Substitutions in a nanobody against an EthD domain-containing protein

The target, an EthD domain-containing protein from Actinomycetes: MYDIVVIYRRPADPGAFDRYYRETHVPLVLAIPELVEFIWNKVDSTDPDAPYVIARLTYPDAETAGRASNSPEGLTCSADVANFGQAGSVAYGSERQPVAGR

The starting nanobody, numbered sequentially along the chain rather than by an antibody scheme: QVQLVESGGGSVQAGGSLRLSCAASGSTSSLYIMGWFRQAPGKEREGVAALTRLSGTAYYADSVKGRFTVSLDNAKNTVYLQMNSLKPEDTALYYCAAARSLAAFFKGDPNDTYWGQGTQVTVSA

In silico complex, binder last:
């Protein structure tokens, strides 16, 4: 499994961020080909320098993640960040490491 | 191949509850998304609920949020739909579906999605 983690800085208007993200951005993410899982979390911190939202997109492998990110739908999602992520965002690709046991 | 078998449909009065089950068999290891569609008479088939098998993350249509719950028993390879506070508008043929990705599932493309035979849910006023 391969995860793309997107980290958003705290926006000037968190309510507007949340509405746009849930109502507009999420549907765009769910249209990305070969995406097998998508989660977004609100960071539980009052530190003004802490991230605001952490999103995780899961693909079967890095090649699939690259192909999906370069699809029309993936490029549309990346471009849409300009509409709500003006405070800043960063994305990391990461290979999921197995944990022995259950 | 992949076989999906639904059960648990029936008739209830408005406000009642039903629980649908869908047992999956065959080559299911890369079917990461399982869930439910429904089709009412004279309407197009619509997605109701979906669940990712990796973490159990659920996705719901707005019309059923707070009333329906999708869940998975990985050991039995079975997905459930708990339907509470049923309304006459929920009357439909309910289909289990499985797909390799979220996009494949939500598009409902017959070539990219496996389907069950459907189970009837009827909600009377």
């Amino acid at each position: 499994m391969y995860d793309i983690v997107v980290i958003y800085r705290r926006p000037a208007d968190p309510g507007a961020f949340d509405r746009y993200y849930r109502e507009t951005h999420v549907p765009l993410v769910l249209a990305i080909p070969e995406l097998v899982e998508f989660i977004w979390n609100k960071v539980d911190s009052t530190d003004p320098d802490a991230p605001y939202v952490i999103a995780r997109l899961t693909y079967p492998d890095a090649e699939t993640a690259g192909r999906a990110s370069n699809s029309p739908e993936g490029l549309t999602c990346s471009a849409d960040v300009a509409n709500f992520g003006q405070a800043g965002s960063v994305a990391y690709g990461s290979e999921r490491q197995p944990v022995a046991g259950r | 191949q992949v076989q999906l078998v639904e059960s648990g449909g029936g008739s209830v009065q408005a406000g009642g509850s039903l629980r649908l089950s869908c047992a999956a068999s065959g080559s299911t290891s890369s079917l990461y998304i399982m869930g439910w569609f429904r089709q009412a008479p004279g309407k197009e088939r619509e997605g109701v609920a979906a669940l990712t098998r990796l973490s159990g993350t659920a996705y719901y249509a707005d019309s059923v949020k707070g009333r329906f719950t999708v869940s998975l028993d990985n050991a039995k390879n079975t997905v459930y739909l708990q339907m509470n506070s049923l309304k006459p508008e929920d009357t439909a043929l309910y289909y289990c579906a499985a797909a390799r990705s979220l996009a494949a599932f939500f598009k409902g493309d017959p070539n990219d999605t496996y389907w069950g035979q459907g189970t009837q849910v009827t909600v009377s006023a």

All structures and outcomes here were computed predictions, untested by experiment.

1. The first variant changed leucine 54 to valine in CDR2 and proline 110 to glutamate in CDR3. Predicted affinity was higher. Leu54 had touched only target Met1, whereas the shorter, branched valine also met Val36 and Glu37. Binder Ile33 gained contact with target Val36, Thr57 formed a hydrogen bond to target Glu37, and Thr52 moved its hydrogen bond from Glu37 to the Val36 backbone. Position 110 made no lasting contact either way. CDR2 seemed better seated, although neither substitution could be credited alone. Both entered the running best.

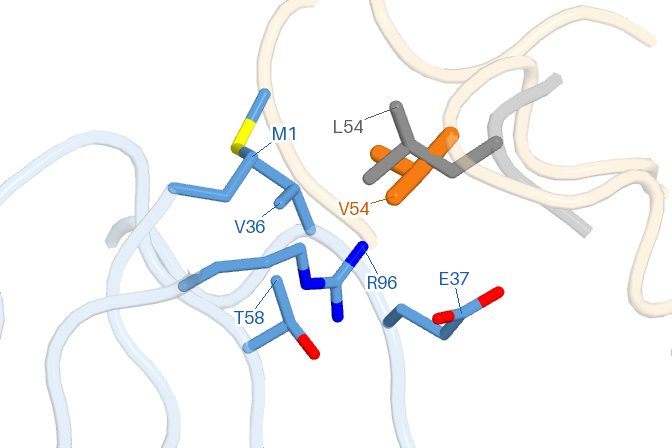
Leucine 54 to valine near target Met1, Val36, Glu37 and Arg96, with the old side chain gray, the new one orange and target residues blue. Throughout, dashed lines are the polar contacts of just the one model drawn; the text follows the consensus of the predictions, so the two can differ.

2. Tyrosine 59 to histidine in CDR2, with serine 101 to aspartate in CDR3, was predicted to be very harmful. Tyr59 had hydrogen-bonded to the backbone of target Phe38, and Ser101 had rested against target Glu34. The variant could not be placed reliably on the target. Histidine may have been too short for that bond, and aspartate may have been repelled by Glu34.

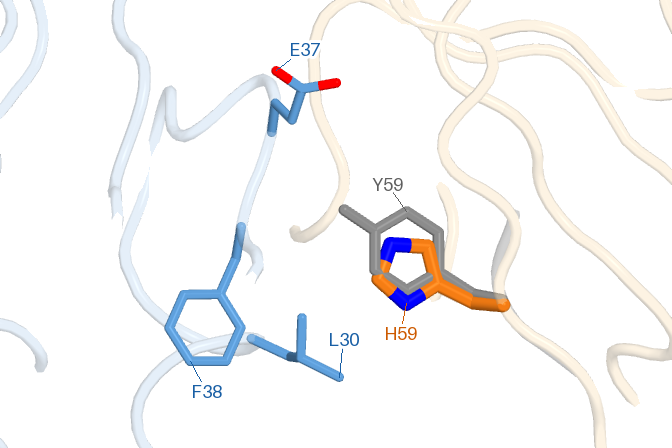
Tyrosine 59 to histidine, overlaid on the earlier pose, with target Leu30, Glu37 and Phe38.

3. Changing alanine 103 to tyrosine in CDR3 was expected to give a much weaker binder. The alanine methyl had sat against Ala31 in a target helix, and with tyrosine no dependable binding arrangement emerged. A large ring probably could not fit where the loop came so close to the helix.

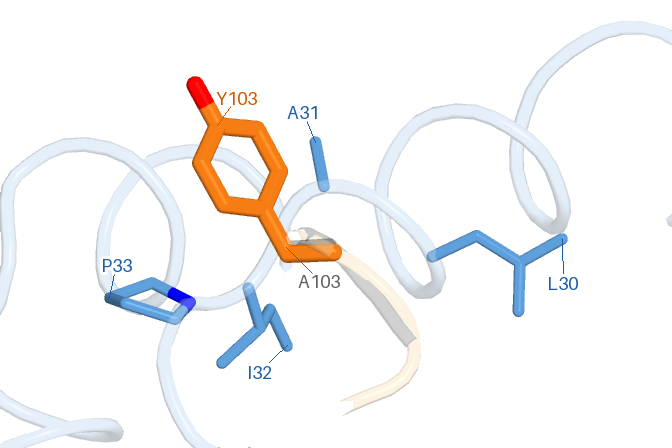
Alanine 103 to tyrosine beside target Leu30, Ala31, Ile32 and Pro33.

4. Valine 54 to glutamate was predicted to stabilize the complex. The new side chain gave up valine's contacts with target Val36 and Glu37, kept the one with Met1, and formed a salt bridge with target Arg96. Reaching a complementary charge plausibly outweighed the lost packing. This variant became the running best.

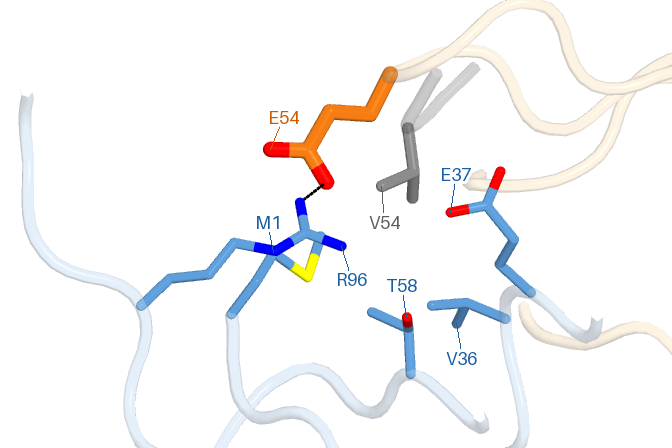
Valine 54 to glutamate among target Met1, Val36, Glu37 and Arg96.

5. With tyrosine 59 to threonine, predicted affinity was lower. Threonine also carries a hydroxyl, but on a much shorter side chain, and the hydrogen bond to the target's Phe38 backbone disappeared with nothing in its place. Binder Ile33 and Thr52 also lost their hold on target Val36, with Thr52 bonding to Glu37 instead. Tyrosine's reach seemed to help position the neighboring residues too.

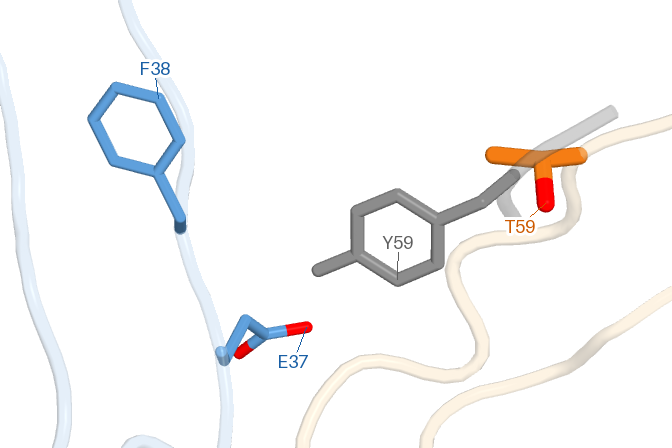
Tyrosine 59 to threonine near target Glu37 and Phe38.

6. Threonine 52 to valine in CDR2, paired with phenylalanine 106 to tryptophan in CDR3, was predicted to destabilize the complex severely. Thr52 had bonded to the target's Val36 backbone and leaned on Glu37, while Phe106 had touched target Leu30. The variant's placement was uncertain. Valine lacked the hydroxyl and tryptophan added bulk, but this pair could not show which mattered.

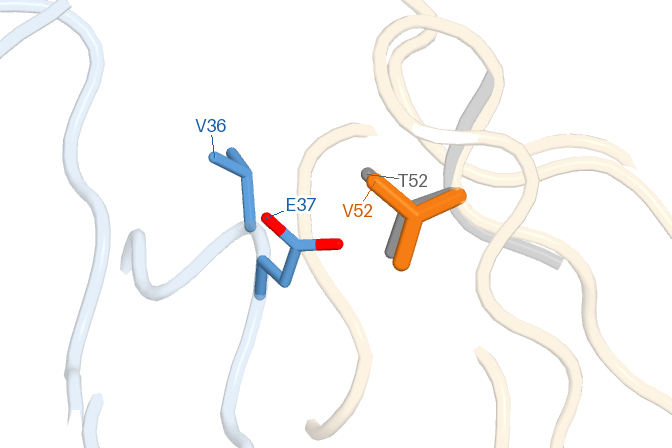
Threonine 52 to valine, superimposed on the earlier pose, with target Val36 and Glu37.

7. The next variant carried threonine 52 to asparagine and alanine 103 to glycine, and was expected to be a far weaker binder. No trustworthy complex was obtained. Asparagine can form hydrogen bonds, but its geometry may not have suited the target's Val36 backbone. Glycine removed the methyl that had met target Ala31 and may have loosened CDR3.

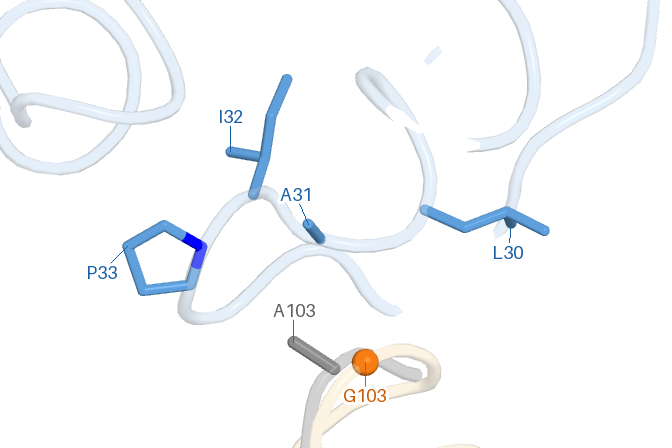
Alanine 103 to glycine beside target Leu30, Ala31, Ile32 and Pro33.

8. Two CDR3 substitutions, leucine 102 to phenylalanine and phenylalanine 106 to glycine, sharply lowered predicted affinity. Leu102 had made a main-chain hydrogen bond with target Leu35 and nestled against Leu35, Val36 and Glu37, and Phe106 had covered target Leu30. The variant had no convincing position on the target. Crowding at 102, lost hydrophobic surface at 106, or both could have been responsible.

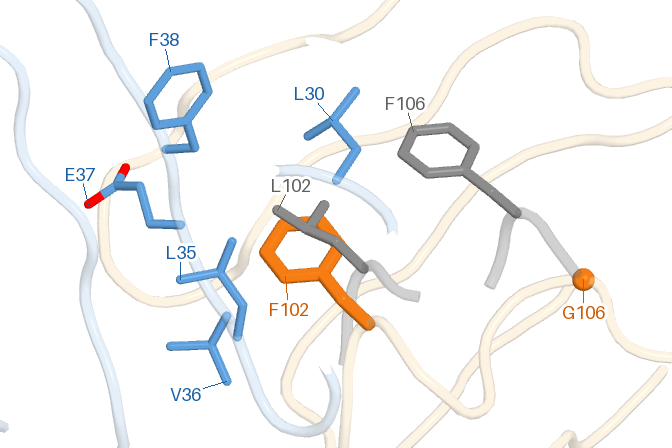
Leucine 102 to phenylalanine and phenylalanine 106 to glycine, overlaid on the earlier pose, with target Leu30 and Leu35 through Phe38.

9. Serine 101 to threonine together with phenylalanine 106 to methionine was predicted to be highly harmful. Thr101 still touched target Glu34, and Met106 still touched target Leu30, so the local contacts did not explain the drop. Elsewhere, binder Tyr32 left target Pro60, Thr57 lost its packing against target Glu37, and Thr52 traded its Val36 backbone bond for one to Glu37. Changes in CDR3 may have shifted the whole nanobody.

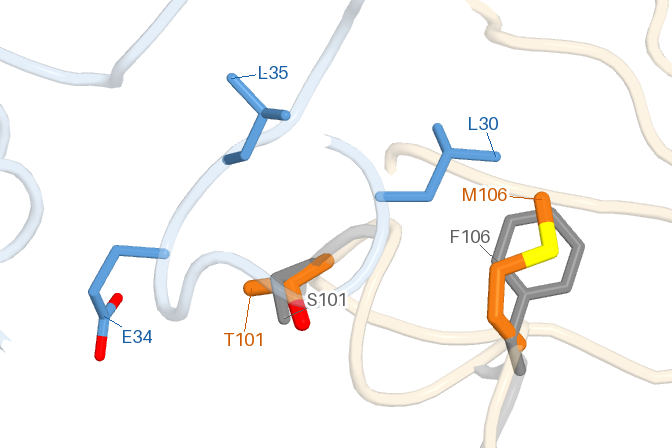
Serine 101 to threonine and phenylalanine 106 to methionine with target Leu30, Glu34 and Leu35.

10. Predicted affinity fell steeply with serine 55 to lysine in CDR2. Serine had hydrogen-bonded to target Glu37. Lysine bonded to it through the backbone and lay along Glu37 and Ile39, but brought its positive charge close to target Arg56. Binder Tyr59 gained contact with target Leu30, while Thr52 again swapped the Val36 backbone for Glu37. Lysine might seem a natural partner for a glutamate, yet repulsion from the nearby arginine probably outweighed the added contacts.

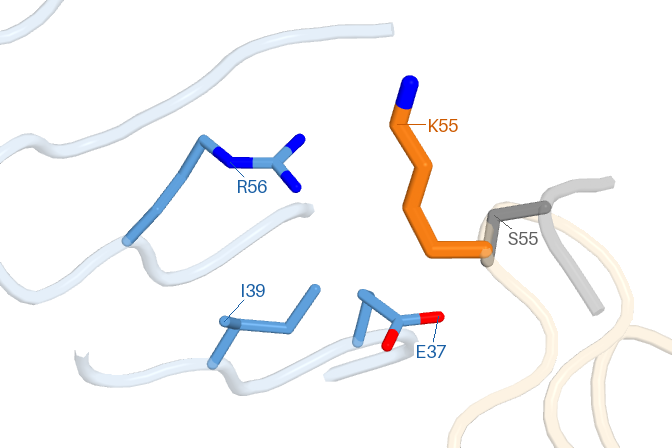
Serine 55 to lysine near target Glu37, Ile39 and Arg56.

11. Combining tyrosine 59 to glutamate with alanine 103 to glycine was predicted to destabilize the complex greatly. The way this variant sat on the target was unresolved. It removed both the tyrosine that had reached the target's Phe38 backbone and the methyl that had met Ala31, and it may have put a negative charge near target Glu37. Glycine's own share remained unknown, since it had again come with a second substitution.

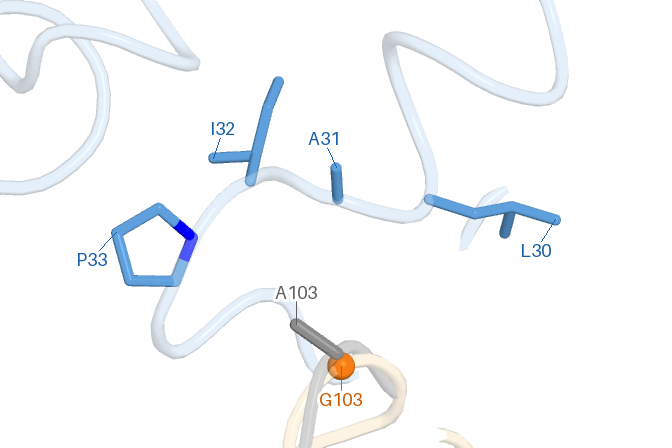
Alanine 103 to glycine with target residues Leu30 through Pro33.

12. In CDR1, threonine 28 to isoleucine and tyrosine 32 to histidine were expected to yield a stronger binder. Position 28 had no persistent target contact before or after. Tyr32 had touched target Met1, Val36 and Pro60, whereas the smaller histidine kept only Val36. The contacts did not account for the gain, and either substitution could have produced it. Both were carried into the running best.

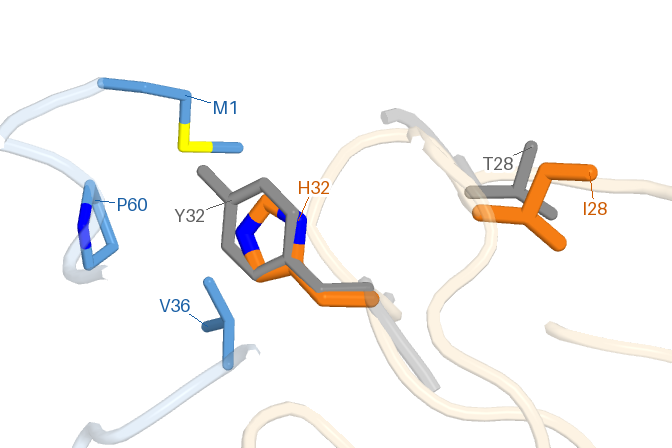
Tyrosine 32 to histidine and threonine 28 to isoleucine, with target Met1, Val36 and Pro60.

13. Glutamate 54 to serine, made alongside serine 101 to glutamate, gave much lower predicted affinity. In the running best, Glu54 touched target Met1, though its salt bridge to Arg96 was no longer evident, and Ser101 adjoined target Glu34. The variant could not be docked with confidence. Serine may have fallen short of Met1, and position 101 once more placed an acid next to an acid.

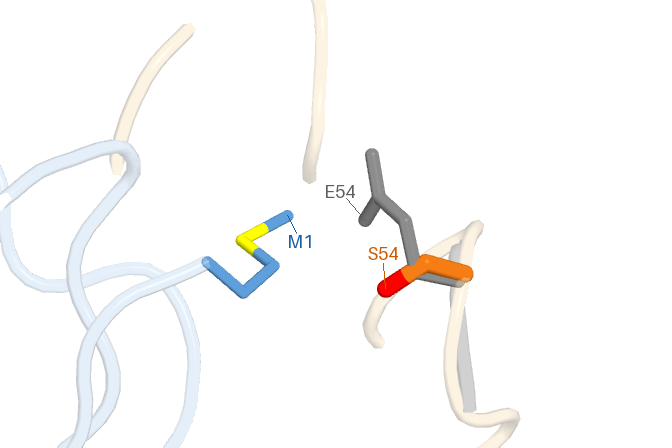
Glutamate 54 to serine, laid over the earlier pose, with target Met1.

14. Threonine 52 to isoleucine and tyrosine 59 to isoleucine were together predicted to be very harmful, and no reliable arrangement was found. The original residues had hydrogen-bonded to the target backbone at Val36 and Phe38, respectively. Isoleucine's side chain can make neither bond, so polar groups along that strand were probably left without partners.

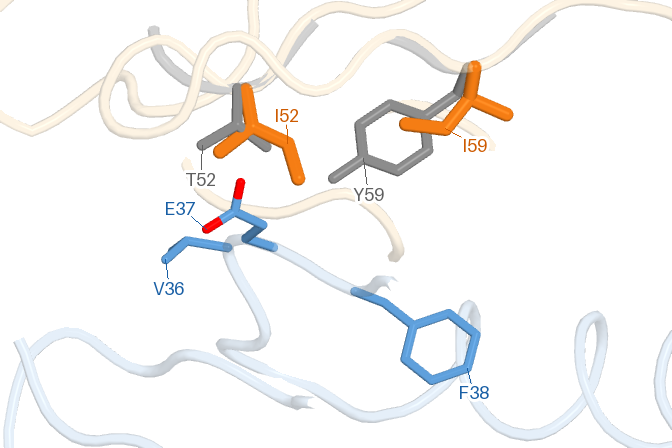
Threonine 52 to isoleucine and tyrosine 59 to isoleucine, overlaid on the earlier pose, with target Val36, Glu37 and Phe38.

15. On its own, phenylalanine 106 to tryptophan was predicted to be harmless, leaving the complex about as stable as before. Phenylalanine had touched target Leu30, while tryptophan made no consistent target contact. That contact therefore appeared dispensable, at least with another aromatic residue in place. The running best kept phenylalanine.

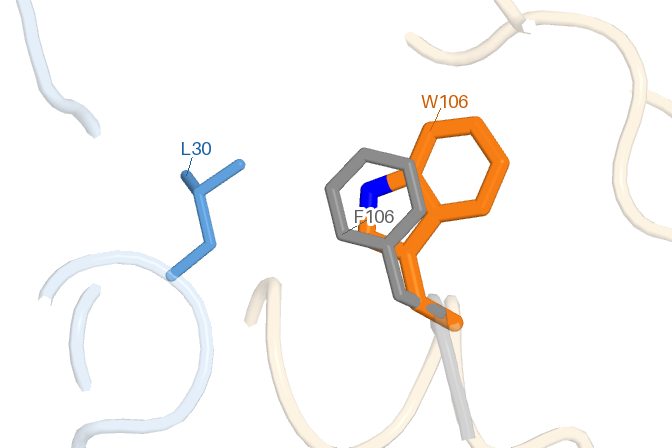
Phenylalanine 106 to tryptophan near target Leu30.

16. Threonine 57 to methionine in CDR2 was expected to make a much weaker binder. Threonine had both touched target Glu37 and hydrogen-bonded to it. Methionine kept the touch and extended to target Ile39, but lost the bond. Extra nonpolar contact apparently could not replace a hydroxyl beside the charged carboxylate.

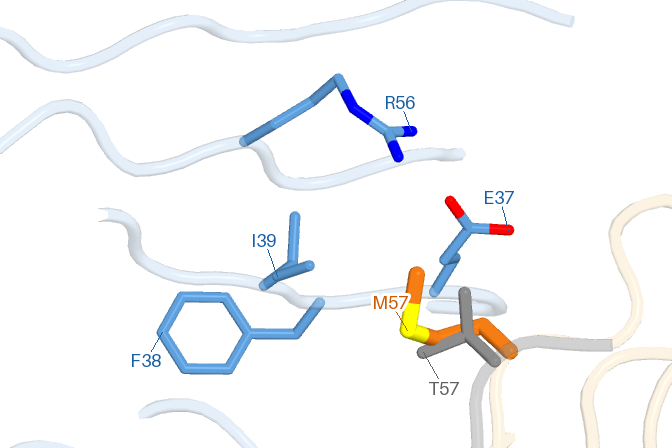
Threonine 57 to methionine with target Glu37, Phe38, Ile39 and Arg56.

17. Threonine 52 to valine, this time alone, was predicted to destabilize the complex. Valine, nearly the same shape, still lay against target Glu37, but the hydrogen bond to the Val36 backbone was gone, as was binder Ile33's contact with Val36. This pointed to the hydroxyl as the useful feature. It also suggested that valine had contributed to the loss in variant 6, although that variant had a different CDR1.

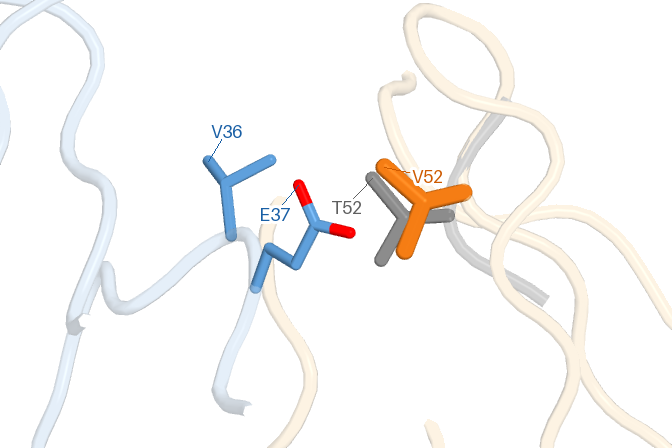
Threonine 52 to valine beside target Val36 and Glu37.

18. For leucine 102 to phenylalanine alone, predicted affinity was far lower. Phenylalanine preserved the main-chain bond with target Leu35 and the contacts with Leu35 and Glu37, but exchanged Val36 for Leu30. Binder Thr52 lost its bond to the target's Val36 backbone, and Thr57 lost its packing against Glu37. The salt bridge from binder Glu54 to target Arg96 reappeared without rescuing the variant. The larger ring seemed to have nudged CDR2 out of place.

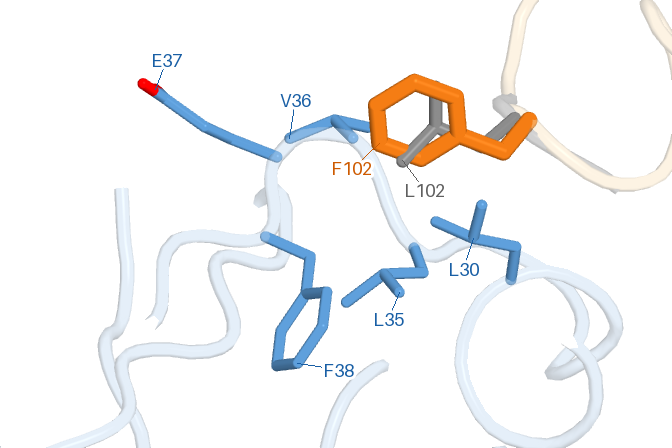
Leucine 102 to phenylalanine among target Leu30, Leu35, Val36, Glu37 and Phe38.

The best design overall was variant 12, which carried Ile28, His32, Glu54 and Glu110. Its interface was modelled with confidence, and it was expected to be a much stronger binder than the starting nanobody.

Its sequence: QVQLVESGGGSVQAGGSLRLSCAASGSISSLHIMGWFRQAPGKEREGVAALTRESGTAYYADSVKGRFTVSLDNAKNTVYLQMNSLKPEDTALYYCAAARSLAAFFKGDENDTYWGQGTQVTVSA

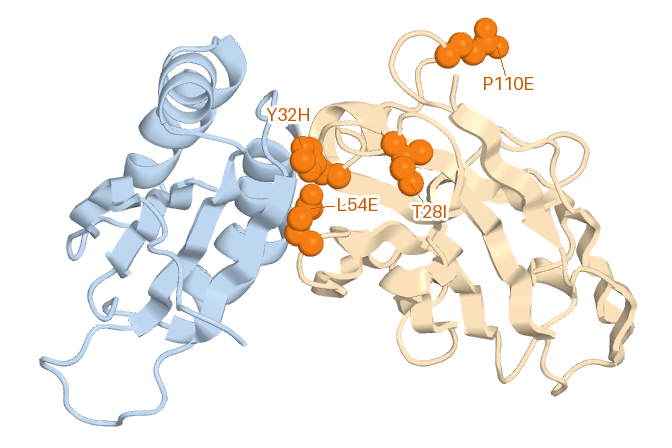
The final complex, with the target pale blue, the binder pale orange and the side chains that differ from the start as orange spheres.

The predictions favored a binder that met target residues Leu35 to Phe38 with well-placed hydrogen bonds. In CDR2, this meant the Thr52 hydroxyl for the Val36 backbone, small hydroxyl side chains at 55 and 57 for Glu37, and the long reach of Tyr59 for the Phe38 backbone. Glutamate was preferred at 54, beside target Met1 and sometimes paired with Arg96. In CDR3, they favored leucine at 102, fitted against target Leu35 to Glu37, and a small alanine at 103 against Ala31. Position 106 accepted phenylalanine or tryptophan. In CDR1, His32 and Ile33 covered target Val36, though His32, like Ile28 and Glu110, was never assessed alone.

The predictions disfavored nonpolar replacements at 52 and 57, a shorter side chain at 59, a positive charge at 55 near target Arg56, and aromatic bulk at 102 or 103. Serine at 101 looked safest, with acids suspect beside target Glu34, but that evidence came only from paired substitutions. Throughout, new contacts tended not to raise predicted affinity when they cost a hydrogen bond to this target strand.